The target is a glyoxalase family protein from Selenomonas artemidis.

Target sequence: MIQIRHAGIYVRDLLQMQTFYRQVFHMHVICDREELKNELRGVLTGTPDARILITKLITPQGKVSGYGDMVELLEVRSLTENKSSDDADHPTIPCNSITAAGTIHLCFAVDDLTETLSVLETYGGRILIPATVLDNGRSCAFAADPEGNILEIIE

Starting minibinder: SEELEELLERYRGLSREEIIEMVIEEVQRELKELGEDSPRDKAEARAVVEDWSEDMTDEEVVEHFDNLLKNPDFFDYLYEKIRSLRRRQ

Computed backbone of the complex, before any changes:
Amino acid sequence: MIQIRHAGIYVRDLLQMQTFYRQVFHMHVICDREELKNELRGVLTGTPDARILITKLITPQGKVSGYGDMVELLEVRSLTENKSSDDADHPTIPCNSITAAGTIHLCFAVDDLTETLSVLETYGGRILIPATVLDNGRSCAFAADPEGNILEIIE
Amino acid sequence: SEELEELLERYRGLSREEIIEMVIEEVQRELKELGEDSPRDKAEARAVVEDWSEDMTDEEVVEHFDNLLKNPDFFDYLYEKIRSLRRRQ
Repeated sequence: MIQIRHAGIYVRDLLQMQTFYRQVFHMHVICDREELKNELRGVLTGTPDARILITKLITPQGKVSGYGDMVELLEVRSLTENKSSDDADHPTIPCNSITAAGTIHLCFAVDDLTETLSVLETYGGRILIPATVLDNGRSCAFAADPEGNILEIIE
Repeated sequence: SEELEELLERYRGLSREEIIEMVIEEVQRELKELGEDSPRDKAEARAVVEDWSEDMTDEEVVEHFDNLLKNPDFFDYLYEKIRSLRRRQ
């Protein structure tokens, strides 16, 4: 059997980002800010002294089924504390990258799109395309999480 | 669905609490296969399953148990949570 088990998202602020996904999409925490201690740490970071903290989240439906429906948030920290991206006190998160080649997005199906979008804005998300009724009768919006990752949300 | 209706009929007559206890026992059985069958290990499994199932409907609890039995990877999610809670203490 083949399934999509999780989406992995590299983040700058693990606590803020996990709070967003927990509050907006009611996700359950499996692992909370655990350090990755296996062989992949050095390979994934390209440096042997970087640390990776991981929070694993699962949807309410994934908790019942056991067939994934997870988001994995990864924060890479340098042990030297020197980050190469140092020129921005206010990093610009691109809001118009929905169609850029190489971009991916997650789609969440929710029970109440209006409520989900309101909570999303409360926890640092941004609506990019407001709720729009599609030809099949479903409502759809595009949003960004607090770090600019594109979300499609449908009802 | 027809599959859900058949599943619910299979467990008709058992309470939600009885099904959750069956889930706990299955998780404890799998822990025992890993050598983790102390009273502390059993208590941790119980706490994790009770937390995991707290927000489930009665129908979802039945589905949860059935999926735990038929999906061999399901235990891994619960075990990751058990291990995560151990690290906090």

The structures and binding effects described here may be plausible, but all were computed rather than measured.

The first variant of the starting design was Ile82Val/Ser84Asp/Arg88Gln. In the binder's last helix, Ser84 rested on the target's Cys31, Arg88 formed a salt bridge with its Asp32, and Ile82 had no regular partner. Computed binding went down sharply, and no reliable bound arrangement emerged. Removing a positive charge and adding a negative one near the target's Asp32 and Glu34 may have been responsible.

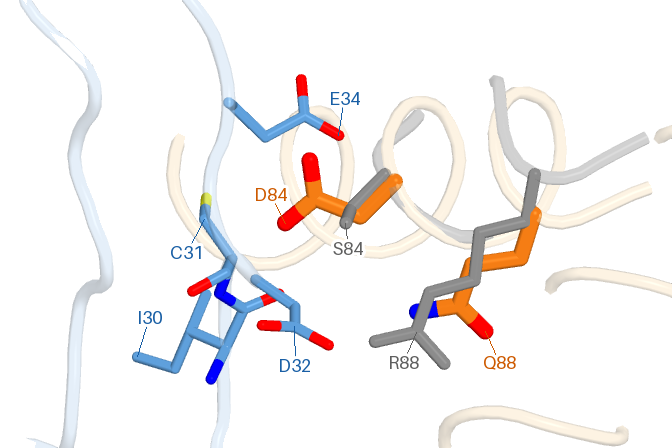
Ser84Asp and Arg88Gln are overlaid on the starting pose near target Cys31, Asp32 and Glu34, with old side chains gray, new ones orange and target residues blue. The close-ups each come from a single predicted structure, whose polar contacts are dashed; only those that persist from model to model count as bonds in the text.

The starting design therefore remained the parent, the best so far, and received Glu60Arg/Lys81Val/Arg88Glu. Glu60 touched target Val64, Lys81 lay against target Ile30 and hydrogen-bonded to the backbone of neighboring Val29, and Arg88 paired with target Asp32. The modelled interaction became far weaker, leaving the binder's placement uncertain. Repulsion between the new Glu88 and target Asp32 was one possible cause.

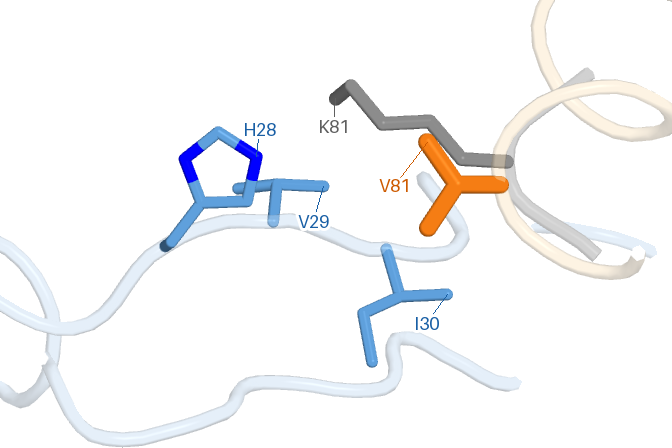
Lys81Val is overlaid on the parent's pose beside target Val29 and Ile30.

Next came Trp52Phe/Glu80Ile. Trp52 nestled against the target's Ile30, Ile58 and Lys63, hydrogen-bonding with the last, while Glu80 formed a salt bridge with target Lys56. This pair was expected to hurt badly, and gave no convincing complex. Phenylalanine is smaller than tryptophan and lacks its ring NH, which may have mattered.

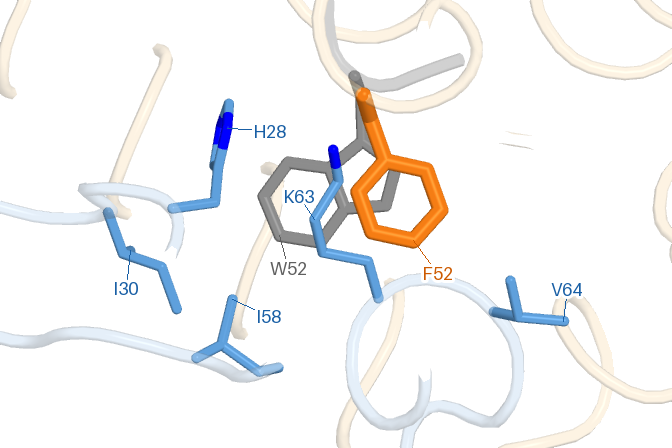
Trp52Phe is superimposed on the parent among target Ile30, Ile58 and Lys63.

Phe74Leu/Arg88Gln changed a ring lying across target Val64, Ser65 and Gly66, along with the arginine facing target Asp32. Computed binding fell steeply, and the binder could not be placed with confidence. As in the first variant, neutral glutamine could not supply a salt bridge, a plausible contributor.

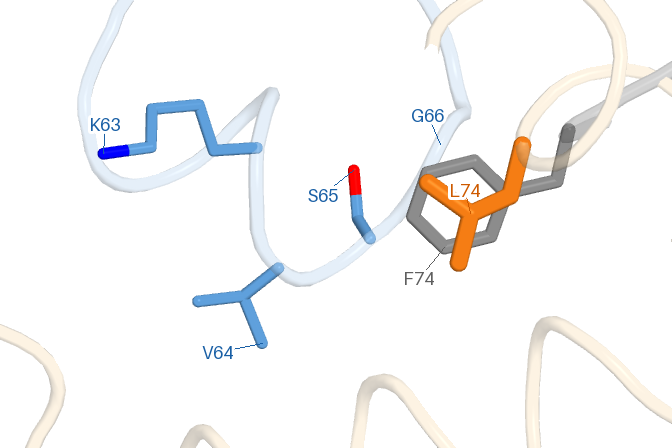
Phe74Leu is overlaid on the parent along target Val64, Ser65 and Gly66.

In Glu60Gln/Asn67Gln/Asn71Asp, every replacement faced the same stretch of target. Glu60 touched its Val64, while Asn67 and Asn71 hydrogen-bonded to its backbone at Val64 and Gly66, respectively. The result was a much weaker modelled interaction with no dependable pose. Backbone hydrogen bonds need precise geometry, which a longer amide or a carboxylate may not have provided.

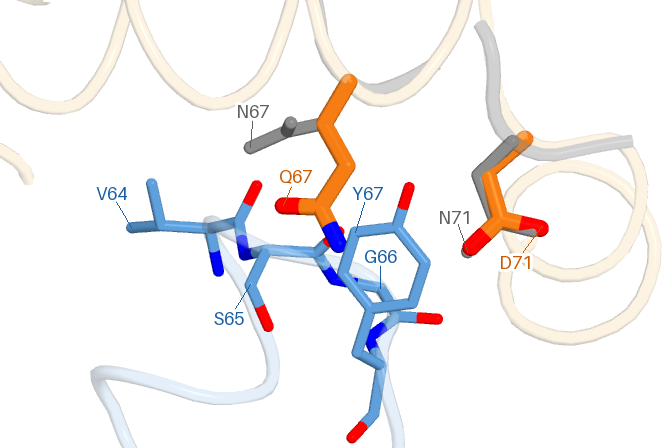
Asn67Gln and Asn71Asp are superimposed on the parent beside target Val64 through Tyr67.

His64Phe/Tyr77Asn/Glu80Ile followed. The binder's His64 only grazed target Lys63 and Val64, and Glu80 paired with target Lys56. Tyr77 pressed against the target's Arg5, Ile58, Gly66 and Met70 and hydrogen-bonded to its backbone. Computed binding went up, and this variant became the parent.

Phe64 remained peripheral, Asn77 hydrogen-bonded to target Arg5, and Ile80 settled against target Ile30 and Lys56. A new polar bond and hydrophobic packing may together have outweighed the lost tyrosine contacts and salt bridge, though no single replacement could be credited. Since Glu80Ile was tolerated here, suspicion for its earlier loss shifted toward Trp52Phe.

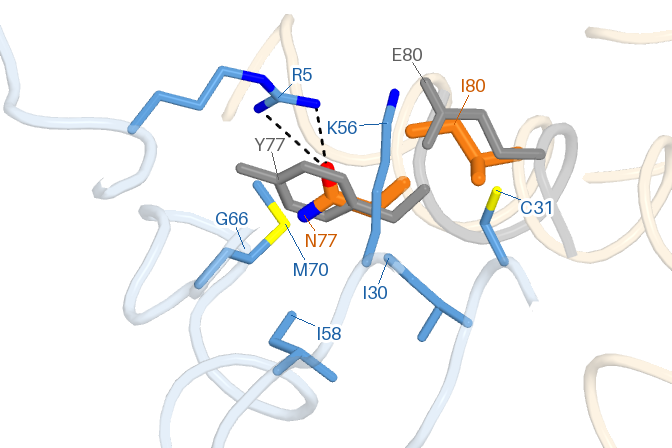
Tyr77Asn and Glu80Ile appear with target Arg5, Ile30, Lys56 and Ile58.

On this parent, Glu60Asp/Lys70Ile/Asp73Ala shortened the side chain touching target Val64, replaced a lysine with no lasting target contact, and removed an aspartate hydrogen-bonded to target Gln3. The modelled interaction weakened greatly, and its geometry was uncertain. Either the shorter reach or the missing hydrogen bond could have contributed.

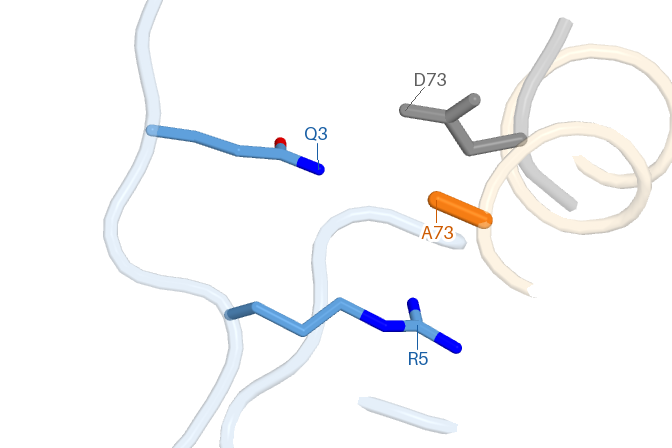
Asp73Ala is shown near target Gln3 and Arg5.

Phe74Tyr/Ile80Phe enlarged two binder residues, Phe74 over target Val64 through Gly66 and Ile80 against target Ile30 and Lys56. Together they were expected to hurt severely. No trustworthy complex was available to explain why, although a rigid ring might have fitted poorly in place of isoleucine.

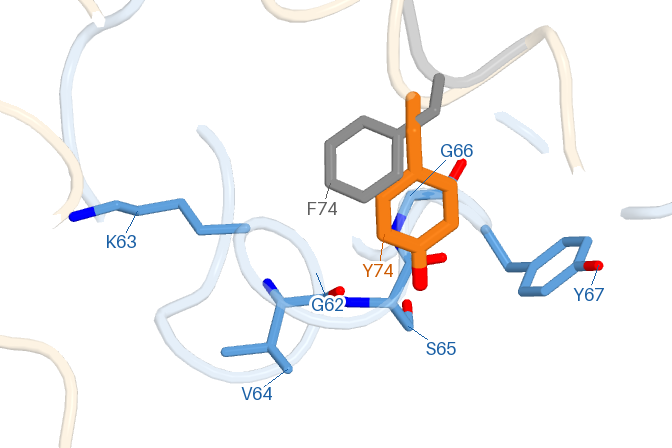
Phe74Tyr is overlaid on the parent beside target Lys63 through Gly66.

The next variant was Trp52Gln/Ile80Leu/Lys81Leu. All three original residues touched target Ile30, and they also reached target Lys63, Lys56 and Val29, respectively. Computed binding dropped a long way. Both leucines still met Ile30, but Gln52 held only Lys63. Hydrogen bonds from binder positions 55, 81 and 84 also disappeared. Losing tryptophan's broad surface probably contributed.

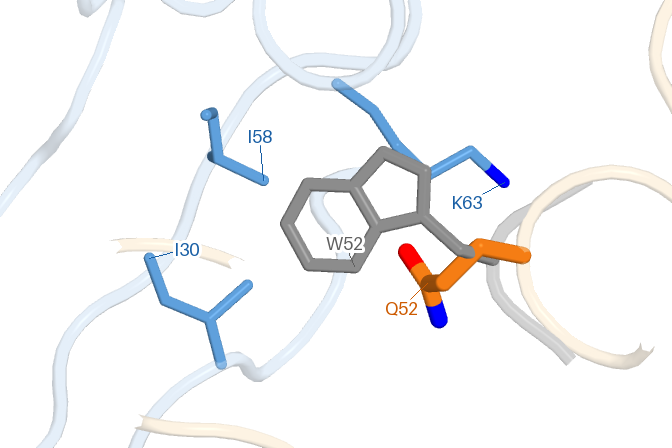
Trp52Gln is shown with target Ile30, Ile58 and Lys63.

Phe64Ala/Phe74Tyr/Ile80Ala trimmed the peripheral Phe64, added a hydroxyl to the ring over target Val64 through Gly66, and cut back the isoleucine on target Ile30 and Lys56. Computed binding was essentially unchanged, so the parent stayed. Both alanines merely brushed the target, but Tyr74 hydrogen-bonded to the backbone of target Lys63, and binder Asp73 gained a salt bridge to target Arg5. New polar contacts may have offset lost packing.

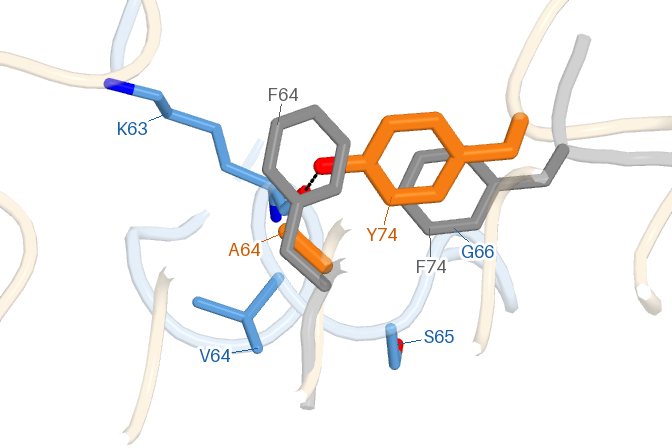
Phe74Tyr and Phe64Ala appear beside target Lys63 through Gly66.

Glu63Lys/Phe74Tyr combined the same ring replacement with a charge reversal at binder Glu63, which scarcely reached target Val64. The modelled interaction got much weaker. The new lysine leaned on Val64 and Tyr74 hydrogen-bonded to the target backbone, while binder Arg88 lost its packing against target Asp32. These contacts did not readily explain so large a loss.

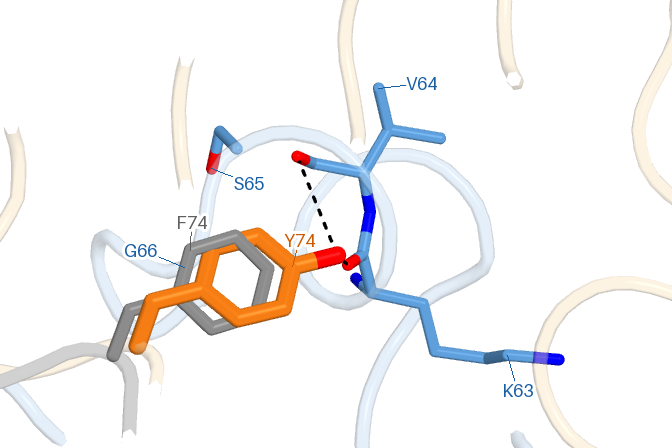
Phe74Tyr is shown against target Lys63, Val64, Ser65 and Gly66.

Glu63Asp/Asn67Asp altered that same marginal glutamate and the asparagine that bonded to target Val64's backbone and touched target Ser65. Computed binding went far down, without a credible pose. Aspartate cannot donate a hydrogen bond as asparagine does, which offered a likely reason.

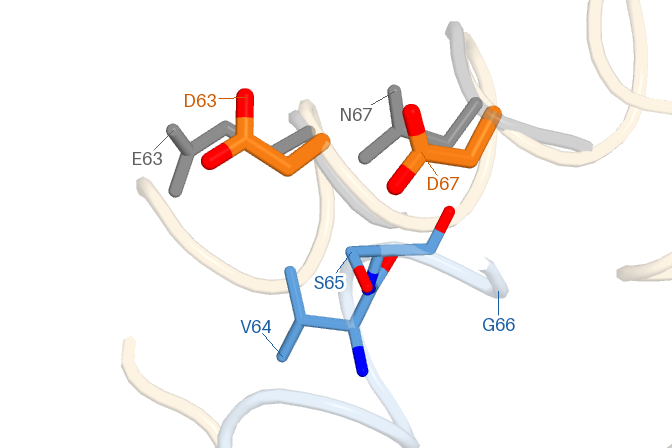
Asn67Asp and Glu63Asp are superimposed on the parent near target Val64 and Ser65.

Of the residues changed in Lys42Arg/Asp66Glu/Lys81Ala, only Lys81 consistently met the target, at Ile30 and the Val29 backbone. The combination was expected to hurt. Ala81 kept the Ile30 contact without the hydrogen bond. Binder Asp51 took over from Asp55 in bonding to target His28, and Trp52 lost a bond to target Lys63's backbone, so the cause was hard to locate.

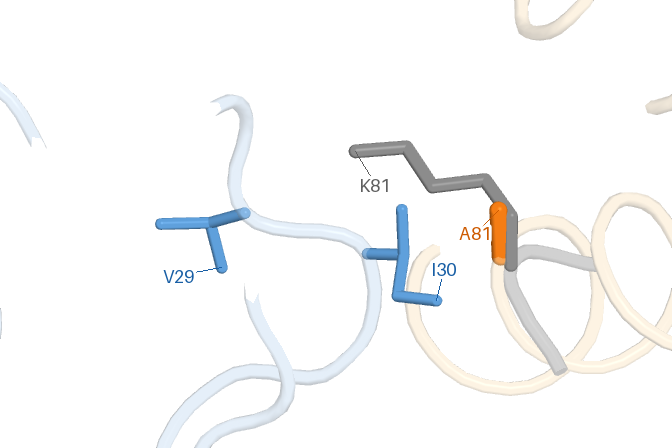
Lys81Ala appears next to target Val29 and Ile30.

Then came Trp52Tyr/Ile80Met/Arg88Ile, replacing two residues that shared target Ile30 and the arginine paired with target Asp32. A far weaker modelled interaction resulted, with no settled placement. The smaller aromatic ring and the lost positive charge were both reasonable suspects.

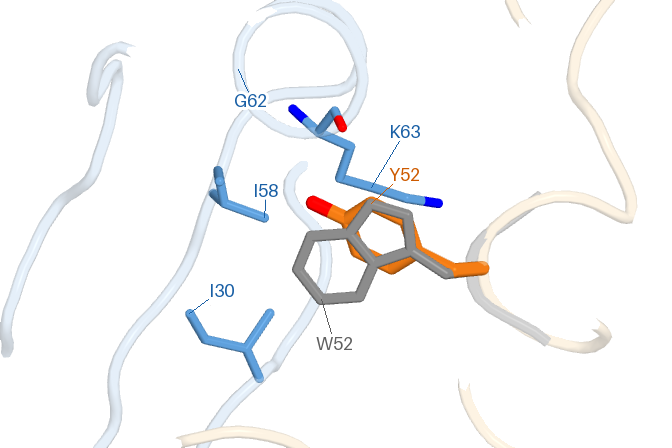
Trp52Tyr is overlaid on the parent among target Ile30, Ile58 and Lys63.

Glu60Asn/Asn67His/Ile80Thr changed two partners of target Val64 and the isoleucine against target Ile30 and Lys56. Computed binding went down heavily, and the bound arrangement was unresolved. The bulkier histidine may have been unable to reproduce asparagine's bond to the target backbone.

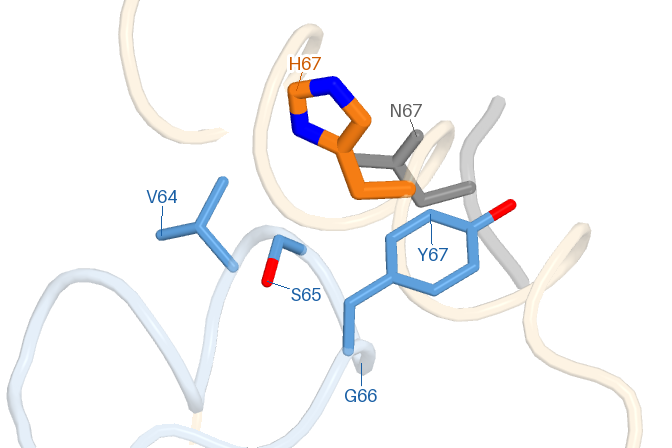
Asn67His is superimposed on the parent beside target Val64 through Tyr67.

Phe74Leu/Lys81Glu replaced the ring over target Val64 through Gly66 and the lysine contacting target Val29 and Ile30. The modelled interaction got stronger, and both replacements were carried forward. Leu74 touched only target Gly66. Glu81 gave up the Val29 bond but kept Ile30, and both it and binder Trp52 now lay against target His28 and hydrogen-bonded to it. Histidine can donate a hydrogen bond to a carboxylate, so this cluster plausibly explained the gain, although neither replacement was tested alone.

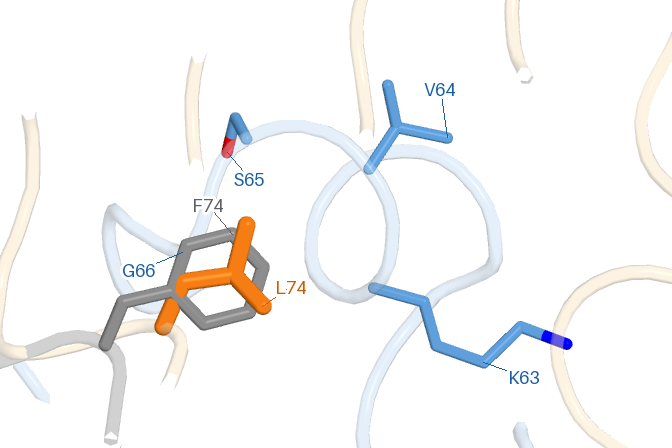
Phe74Leu is shown alongside target Lys63 through Gly66.

Asn67Ile/Glu81Phe put hydrophobic side chains in place of the new parent's hydrogen-bond partners for target Val64 and His28. This was expected to hurt greatly, and no reliable complex emerged. Neither new side chain could make those bonds, which probably mattered.

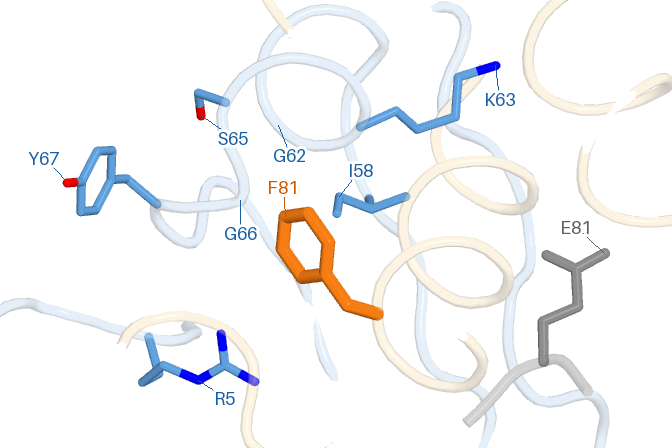
Glu81Phe is overlaid on the parent, with target Arg5, Ile58, Lys63 and Tyr67 drawn.

The best design overall thus carried His64Phe/Phe74Leu/Tyr77Asn/Glu80Ile/Lys81Glu. Its computed binding was far stronger than that of the starting design, and its interface was confidently predicted.

Final sequence: SEELEELLERYRGLSREEIIEMVIEEVQRELKELGEDSPRDKAEARAVVEDWSEDMTDEEVVEFFDNLLKNPDLFDNLYIEIRSLRRRQ

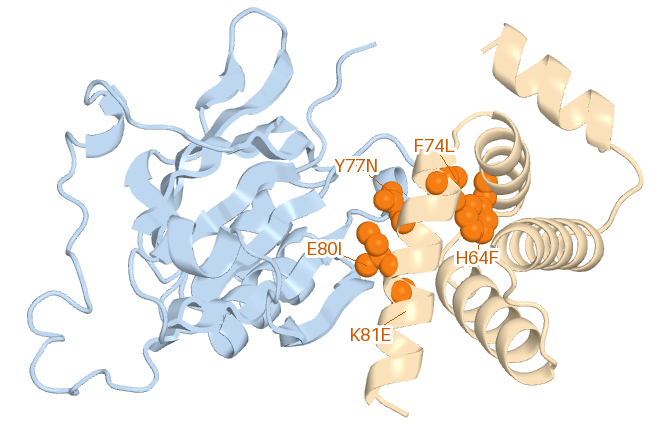
The final complex shows the target in pale blue and the binder in pale orange, with side chains that differ from the start as orange spheres.

The predictions favored a binder that held two neighboring target surfaces, the stretch from Lys63 to Tyr67 and the strand from His28 to Glu34, with a large tryptophan at binder position 52 bridging them. On the first, they favored acidic Asp55 opposite target Lys63, Met56 and Glu60 against target Val64, and the short amides of Asn67 and Asn71 bonding to the backbone. On the second, they favored aliphatic Ile80 on target Ile30, a hydrogen-bond acceptor such as Glu81 at target His28, and polar Ser84 and basic Arg87 at target Glu34. Aromatic rings were dispensable at binder positions 74 and 77, where leucine covered target Gly66 and asparagine bonded to target Arg5.

The predictions argued against replacing binder Trp52, Glu60, Asn67 or Arg88, since every variant that did so had much weaker computed binding. Those replacements always came with others, however, and Arg88 was no longer among the final design's steady contacts, so its role was the least clear.